Q: How does an antibody grip a surface that mixes lysines and arginines with acidic residues and exposed hydrophobic side chains? That is the problem posed by this site on a bacterial DUF3310 domain-containing protein.

The target sequence: MNDKNETTNPEYYRKWNIEPAVYIMENGLEFWRGNIIKYASRAGYKLYEGNDYFESEIKDLRKLIEYAEMRIEQIDFADNDGK

The starting antibody Fv: VH: QVQLQQSGAELVKPGASVKLSCKASGYTFTFFDMYWVKQRPGQGLEWIGEIDPQEGETNFNEKFKSKATLTVDKSSSTAYMQLSSLTSEDSAVYYCTRDSLVPYWGQGTLVTVSA VL: DIQMTQSPASLSVSVGETVTITCRASENIDPRLAWYQQKQGKSPQLLVYAASNLADGVPSRFSGSGSGTQYSLKINSLQSEDFGSYYCQHLFRLPYTFGGGTKLEIK

Co-folded model of the target and the binder:
């Protein structure tokens, strides 16, 4: 079971002591920062229809990357305007 | 405080469609998935499917994939479920539920399918 | 689909007694199991998440236990407000199925 079923990694079943969405809301985090934390926290725990756990983890990682890139673009645009 | 306010009871004929609503308040709508549950009298609870309101992506119980359509309106913080091609098997109370460690449930919407 | 076999289907017990409800999953779901209470005419409410964690505001007379495929909800020193229906649900993989329910009635 252990070495023959590597898709059942126990850390993917663990719950956080503080729910990420509550942390995001109670600290008033910006939309981009909140979404990065939302998708990072659930990556590997949420399944998407038609995907296994690894494919679903990649999908959520891709989503958080998009929000991080959006913020970088905002910084780059502001820097260009300031030159 | 978190509230999920569902639309009122529906009495509909077989073959019709109905669109149920679930208005969220007291939290940031797009930070939690919303899922829907069916309860027929004496038959327990069935998970229908869920939607991520930020991205609009859905997951369904295969049993309900051709029956239910899930959507959201971010501007009004409202989730919707449309049930199509109604039969007597669709007569039930339908709940919306915020997917969180402590889920919050709407009050339920009774759908009665009657000839 | 993962099937959740919940037992018993109903119980008739007196206030002050201790009750155990069990839920068996058709495969390992550890620890992605929740317990809900539903009172007549009301929506379900969470009691236990991740098999053993009490939701906020749930009295300490409730406890969840179990691992793998076998899970239990225990109610010590039953109170009159505890009567109603109880459901387990797994959250391991789609679809997230519920157990058949246990109706807890006053004797």
């Amino acid at each position: 079971m252990n070495d023959k079923n590597e898709t059942t990694n126990p850390e993917y079943y663990r719950k956080w002591n503080i729910e990420p969405a509550v942390y995001i809301m109670e600290n008033g985090l910006e939309f981009w920062r909140g979404n990065i934390i939302k998708y990072a926290s659930r990556a590997g725990y949420k399944l998407y229809e038609g995907n296994d756990y690894f494919e679903s983890e990649i999908k959520d990682l891709r989503k958080l990357i998009e929000y991080a890139e959006m913020r970088i673009e905002q910084i780059d645009f502001a820097d260009n305007d300031g030159k | 405080q978190v509230q999920l306010q569902q639309s009122g009871a529906e009495l509909v004929k077989p073959g019709a469609s109905v669109k149920l609503s679930c208005k969220a308040s007291g939290y940031t709508f797009t930070f939690f998935d919303m899922y829907w549950v069916k309860q027929r009298p004496g038959q327990g609870l069935e998970w229908i499917g869920e939607i991520d309101p930020q991205e609009g992506e859905t997951n369904f119980n295969e049993k309900f994939k051709s029956k239910a359509t899930l959507t959201v309106d971010k501007s009004s913080s409202t989730a919707y479920m449309q049930l199509s091609s109604l039969t007597s098997e669709d007569s039930a109370v339908y709940y919306c539920t915020r997917d969180s460690l402590v889920p919050y449930w709407g009050q339920g919407t009774l759908v009665t399918v009657s000839a | 689909d993962i099937q959740m076999t919940q037992s018993p289907a109903s119980l008739s017990v007196s206030v002050g007694e201790t009750v155990t409800i069990t839920c068996r999953a058709s495969e390992n779901i550890d620890p992605r199991l929740a317990w809900y209470q539903q009172k007549q005419g009301k929506s379900p409410q969470l009691l236990v998440y991740a098999a053993s964690n009490l939701a906020d505001g749930v009295p300490s007379r409730f406890s969840g236990s179990g691992s793998g495929t076998q899970y239990s909800l225990k109610i010590n020193s039953l109170q009159s407000e505890d009567f109603g229906s109880y459901y387990c649900q797994h959250l391991f993989r789609l679809p997230y199925t519920f157990g058949g329910g246990t109706k807890l009635e006053i004797k």

A: It has to match charge and shape together, since burying a polar group without a partner is costly. All structures and effects here come from computation, with none measured by experiment. Numbering runs sequentially along each chain and follows no antibody scheme.

Q: What happens with heavy-chain F31Y and D33S plus light-chain Y96F?

A: Predicted binding is weaker than for the starting design. Originally, heavy-chain Phe31 rests on target Ala21, Ile24 and Met25, heavy-chain Asp33 forms salt bridges with target Arg42 and Lys46, and light-chain Tyr96 grazes target Leu47. The candidate cannot be placed reliably, so the lost charge is only a possible cause.

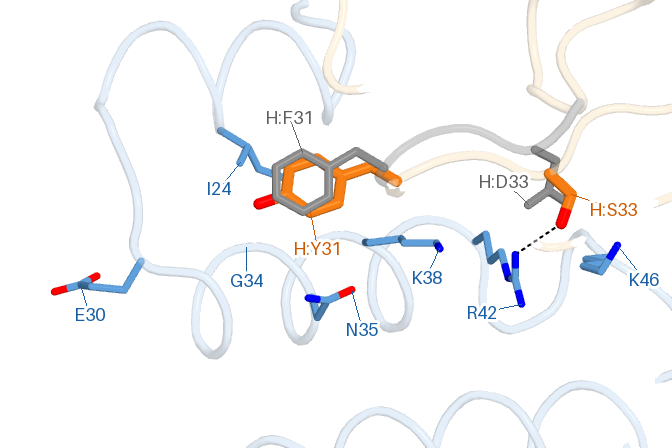
Heavy-chain F31Y and D33S near target Ile24, Arg42 and Lys46, with old side chains gray, new ones orange and target residues blue. Here and below, any dashes link polar atoms that lie close in one sampled model; the description keeps to bonds found in a majority of the models.

Q: And heavy-chain F32Y?

A: It ranks far higher and becomes the incumbent. Phenylalanine lies against target Glu19 and Ala21; tyrosine keeps the Ala21 contact and hydrogen-bonds to Glu19. The added hydroxyl probably suits this boundary by giving the carboxylate a partner while preserving the ring.

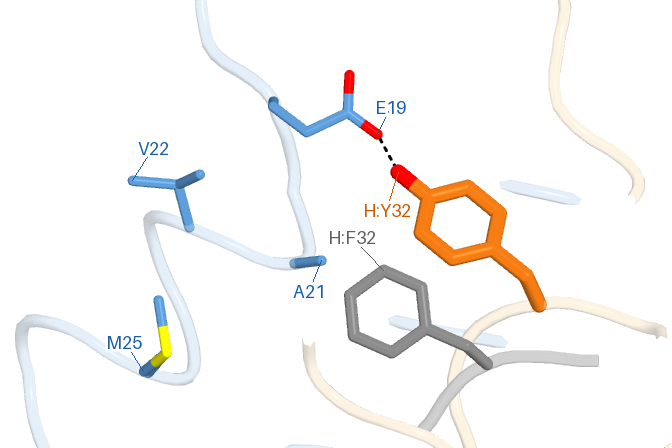
Heavy-chain F32Y beside target Glu19 and Ala21.

Q: On that background, what about heavy-chain F31E, D52M and E57K?

A: Predicted binding is much weaker, and no dependable pose emerges. In the incumbent, heavy-chain Asp52 pairs with target Lys38 and Arg42, and heavy-chain Glu57 with target Lys59 and Lys63. The mutations remove one charge, reverse the other and put an acid where heavy-chain Phe31 meets a largely hydrophobic patch. Any of these could hurt.

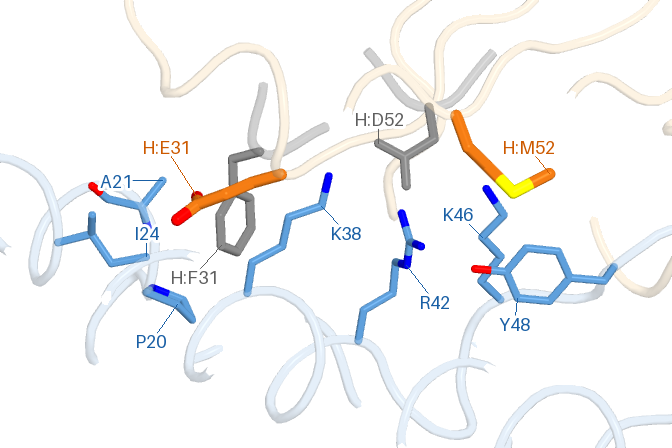
Heavy-chain F31E and D52M, overlaid on the incumbent's pose near target Ile24, Lys38 and Arg42.

Q: What does heavy-chain Q54N do?

A: It is predicted to weaken binding greatly. Glutamine sits against target Phe31 and Asn35, whereas the shorter asparagine hydrogen-bonds to target Asn35, Tyr39 and Tyr67. Light-chain Arg32 also loses its bond to the backbone of target Asn9. The contacts do not readily explain so large a drop, and extra hydrogen bonds evidently guarantee nothing.

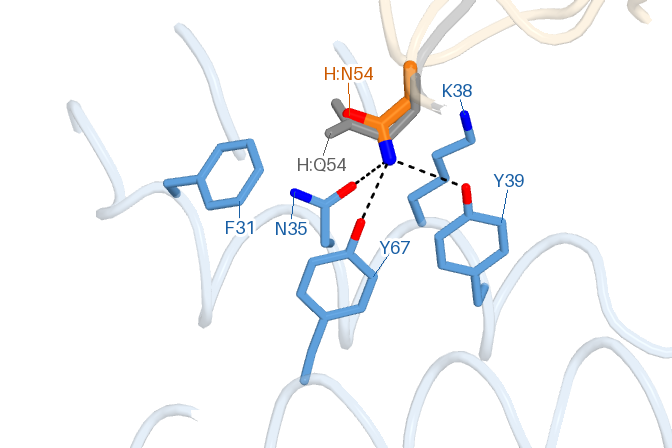
Heavy-chain Q54N among target Phe31, Asn35, Tyr39 and Tyr67.

Q: How does heavy-chain Y32L fare?

A: It underperforms the incumbent in silico. Leucine still touches target Ala21 but cannot hydrogen-bond to target Glu19, although heavy-chain Ser100 picks up that partner. Since both phenylalanine and leucine trail tyrosine, the hydroxyl on the ring seems to matter.

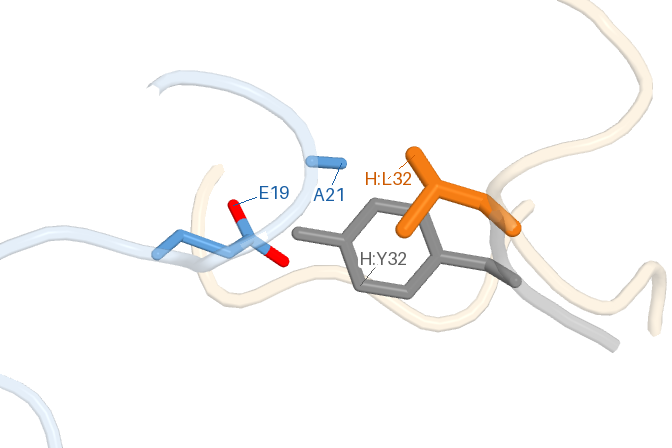
Heavy-chain Y32L with target Glu19 and Ala21.

Q: What about heavy-chain D33N with light-chain P31S and L94F?

A: This candidate ranks far lower and has no trustworthy pose. Asparagine lacks the charge that heavy-chain Asp33 offers target Arg42 and Lys46. Light-chain Leu94, which contacts target Leu47 and Glu49, becomes bulkier, while light-chain Pro31 has no stable contact to lose. The charge is again suspect, but its effect is not isolated.

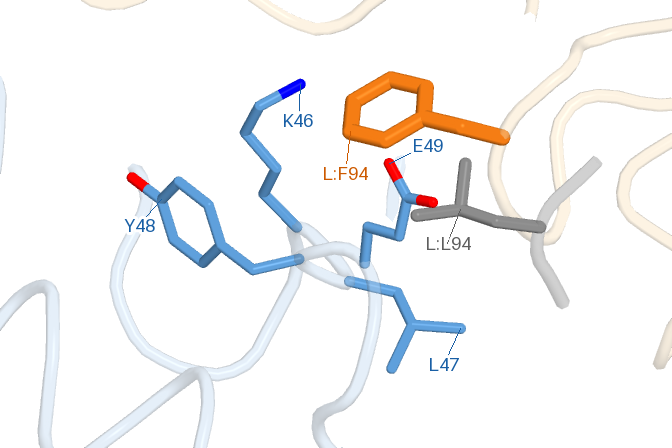
Light-chain L94F near target Leu47, Tyr48 and Glu49.

Q: And heavy-chain Q54I?

A: It is predicted to diminish binding sharply. Isoleucine leaves target Phe31 and lies against target Asn35, Lys38 and Tyr39, while neighbouring heavy-chain Glu55 loses its hydrogen bond to target Tyr67. A branched hydrocarbon may be a poor match for these polar groups.

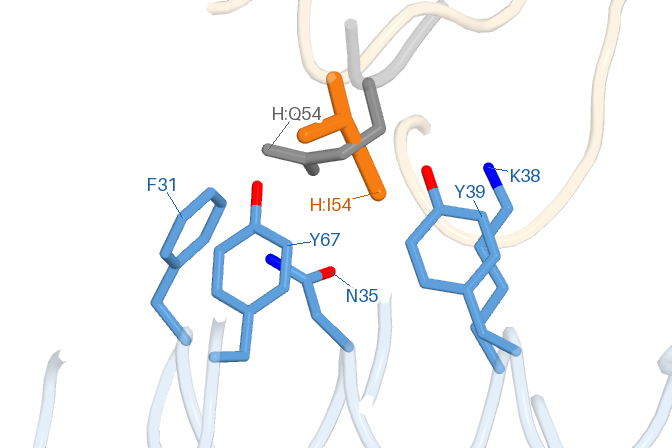
Heavy-chain Q54I among target Phe31, Asn35, Lys38 and Tyr39.

Q: What follows from light-chain R32Y?

A: Predicted binding is weaker. Arginine hydrogen-bonds to target Tyr53 and the backbone of target Asn9. Tyrosine leans on target Tyr13 and Tyr53 but makes neither bond, suggesting that aromatic contact does not replace arginine's flexible donors.

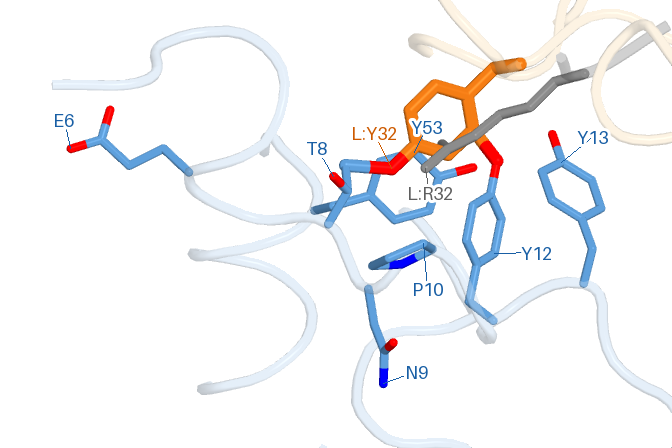
Light-chain R32Y near target Asn9, Tyr13 and Tyr53.

Q: How about heavy-chain D52E and N59Y with light-chain Y49P?

A: The combination underperforms badly in silico, and its placement is uncertain. It lengthens the acid serving target Lys38 and Arg42, replaces the amide bonded to the backbone of target Leu47 and Glu49, and swaps a framework ring touching target Tyr12 for proline. Their effects cannot be separated.

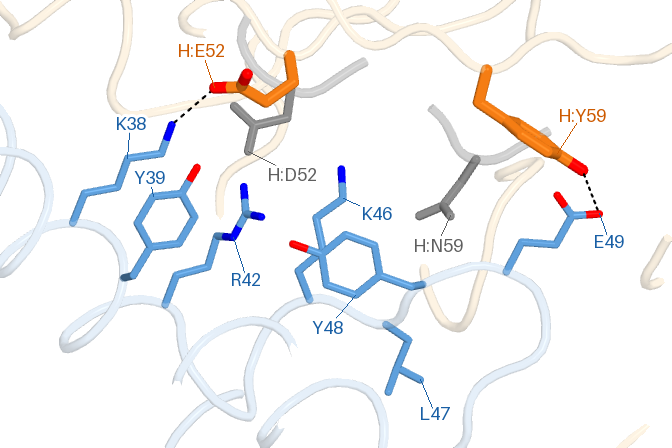
Heavy-chain D52E and N59Y with target Lys38, Arg42, Leu47 and Glu49.

Q: And light-chain Y96W?

A: It ranks about the same, so the incumbent stays. The larger ring turns a glancing touch on target Leu47 into real packing, but losses elsewhere, including that of heavy-chain Gln54 against target Phe31, may offset this.

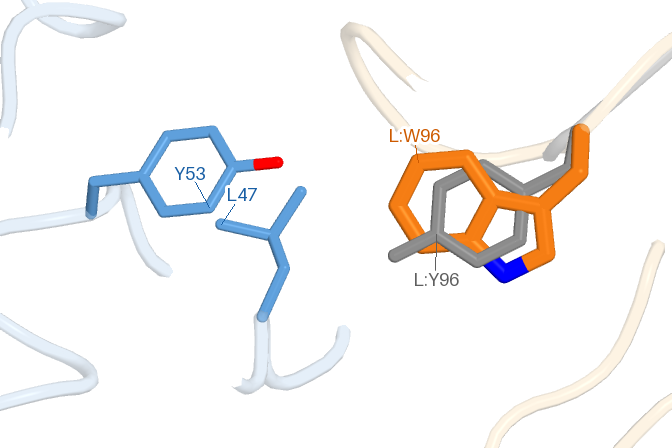
Light-chain Y96W beside target Leu47 and Tyr53.

Q: What do heavy-chain E55I and S100A with light-chain F92S do?

A: They are predicted to weaken binding substantially. Heavy-chain Glu55 has a salt bridge to target Lys63 and a hydrogen bond to target Tyr67; isoleucine merely touches the lysine. Heavy-chain Ser100 has little contact to lose, but replacing light-chain Phe92 removes contacts with target Asn5 and Tyr53, so both chains may contribute.

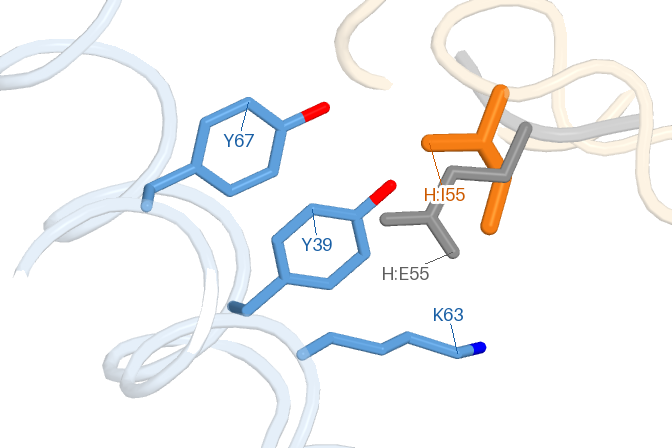
Heavy-chain E55I near target Tyr39, Lys63 and Tyr67.

Q: What about heavy-chain E55A and E57Q with light-chain R32V?

A: This ranks far below the incumbent, with no reliable pose. The acids facing target Lys59 and Lys63 become neutral, and valine cannot reproduce arginine's hydrogen bonds to target Asn9 and Tyr53. The combined loss of polar partners is a plausible cause.

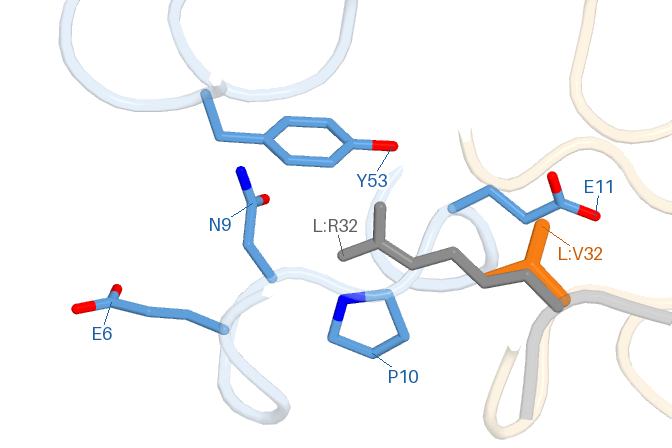
Light-chain R32V, overlaid on the incumbent's pose near target Asn9 and Tyr53.

Q: And heavy-chain P103Q?

A: Predicted binding is essentially unchanged, and the mutation is not kept. Neither residue makes lasting contact with the target, and the rearranged contacts around target Tyr12 and Tyr13 appear to balance out.

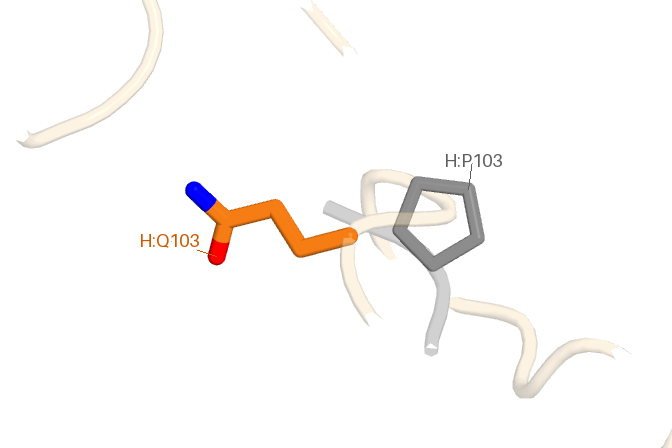
Heavy-chain P103Q, with no target residue close enough to draw.

Q: How does heavy-chain N59V compare?

A: It ranks roughly level with the incumbent, which stays. Valine keeps contact with target Tyr48 but gives up the hydrogen bonds to the backbone of target Leu47 and Glu49. Those bonds may be dispensable, or a new salt bridge from heavy-chain Glu50 to target Lys46 may compensate.

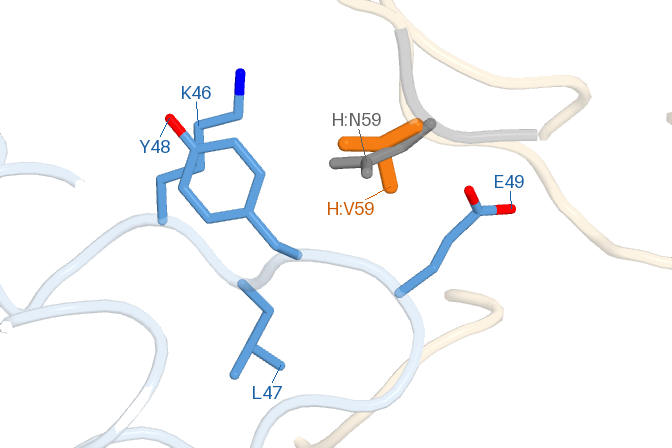
Heavy-chain N59V beside target Leu47, Tyr48 and Glu49.

Q: What happens with heavy-chain F31L, Q54N and L101R?

A: Together they are predicted to boost binding, and all are carried forward. Where heavy-chain Leu101 touches target Glu11 and Lys15, arginine hydrogen-bonds to the backbone of target Tyr13, Trp16 and Asn17, and its own backbone bonds to target Glu19. Heavy-chain Leu31 keeps target Ala21 and Ile24, trading Pro20 and Lys38 for Met25. Heavy-chain Asn54 makes the same bonds as when it ranks far lower alone, so its companions probably outweigh or alter its effect.

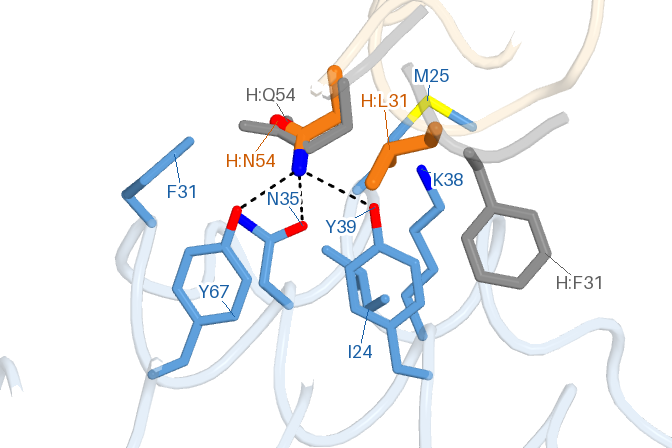
Heavy-chain F31L and Q54N with target Ile24, Met25, Asn35, Tyr39 and Tyr67.

Q: And heavy-chain N59D and D99E with light-chain L91T?

A: This candidate outperforms the incumbent in silico and replaces it. Heavy-chain Asp99 only rests on target Tyr13; the longer glutamate also hydrogen-bonds to target Tyr12 and forms a salt bridge with target Lys46. Light-chain Thr91 keeps leucine's contact with target Glu11 and adds a hydrogen bond. Heavy-chain Asp59 loses asparagine's backbone partners and sits near the like-charged target Glu49, so it may simply be tolerated.

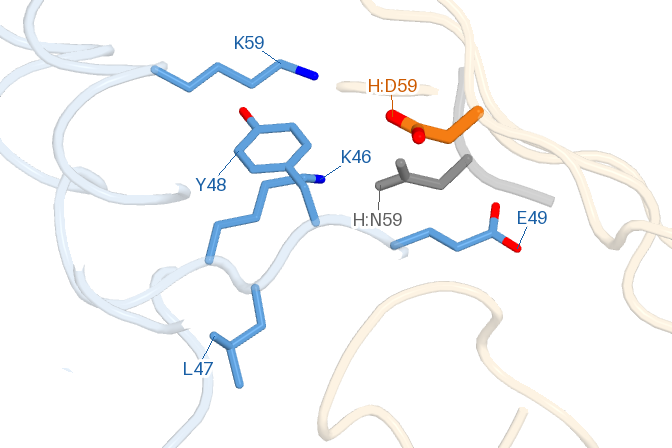
Heavy-chain N59D near target Lys46, Glu49 and Lys59.

Q: What about heavy-chain R101W with light-chain P95H and Y96D?

A: Predicted binding is far weaker, and the pose shifts. Tryptophan lies along target Trp16 through Glu19 but loses arginine's hydrogen bonds to that loop's backbone. Light-chain position 95 lets go of target Glu49, and position 96 loses its faint contacts. No mutation can be blamed alone.

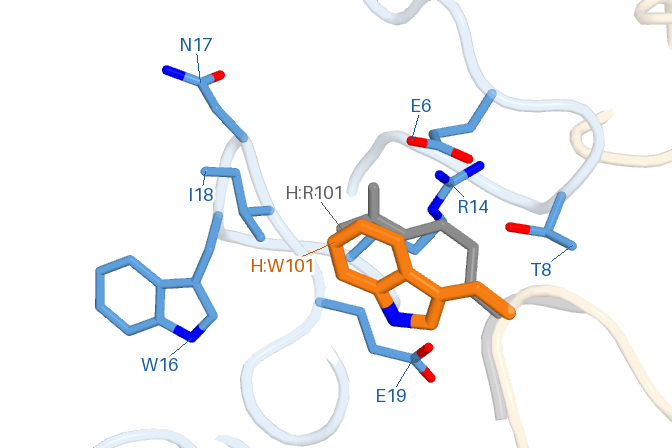
Heavy-chain R101W beside target Trp16, Asn17, Ile18 and Glu19.

Q: And heavy-chain L31F and E99D with light-chain P31D?

A: The candidate ranks lower. Heavy-chain Asp99 hydrogen-bonds to target Tyr12 and Tyr13 but lacks the salt bridge to Lys46. Heavy-chain Phe31 moves from target Ala21 toward Gly34 and Asn35, and light-chain Asp31 loses proline's contacts with target Asn9 and Pro10. This fits a benefit from glutamate's reach without proving it.

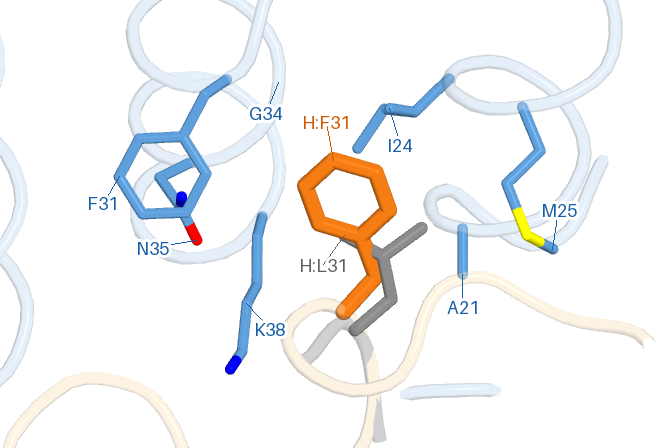
Heavy-chain L31F among target Ala21, Ile24, Met25 and Asn35.

Q: Which design ranks highest overall?

A: The one carrying heavy-chain F31L, F32Y, Q54N, N59D, D99E and L101R with light-chain L91T. Its predicted binding is far stronger than the starting design's, and its interface is modelled with confidence.

Its sequence: VH: QVQLQQSGAELVKPGASVKLSCKASGYTFTLYDMYWVKQRPGQGLEWIGEIDPNEGETDFNEKFKSKATLTVDKSSSTAYMQLSSLTSEDSAVYYCTRESRVPYWGQGTLVTVSA VL: DIQMTQSPASLSVSVGETVTITCRASENIDPRLAWYQQKQGKSPQLLVYAASNLADGVPSRFSGSGSGTQYSLKINSLQSEDFGSYYCQHTFRLPYTFGGGTKLEIK

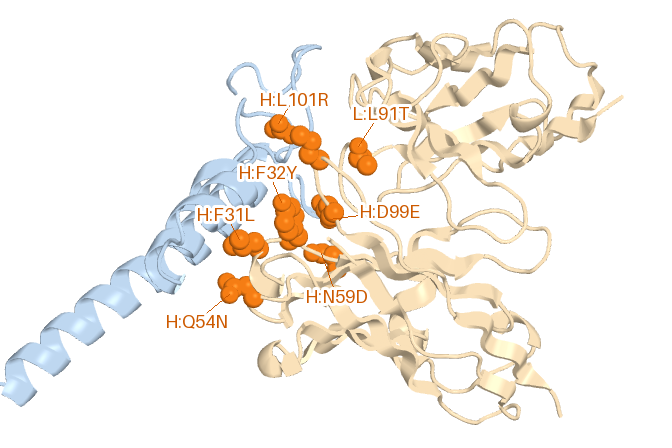
The whole final complex, with the target pale blue, the binder pale orange and side chains that differ from the start as orange spheres.

Q: What does this target want from a binder?

A: The predictions favor acids at heavy-chain 33, 50, 52 and 57, facing target Lys38, Arg42, Lys46, Lys59 and Lys63, with heavy-chain Glu55 bonded to target Tyr67. The clearest single gain is tyrosine at heavy-chain 32, which covers target Ala21 while bonding to Glu19. Beside it, heavy-chain 31 suits a hydrophobic side chain against target Ile24 and Met25.

Along the target's loops, they favor hydrogen-bonding side chains: arginine at heavy-chain 101 and light-chain 32 for the exposed backbone, glutamate at heavy-chain 99 and threonine at light-chain 91. Except for light-chain Arg32, that support comes from grouped mutations.

They argue against neutralizing or reversing the acids, or exchanging those arginines for aromatic rings. Heavy-chain 54 needs particular care: isoleucine is disfavored, and asparagine appears in a higher-ranking design only alongside other mutations.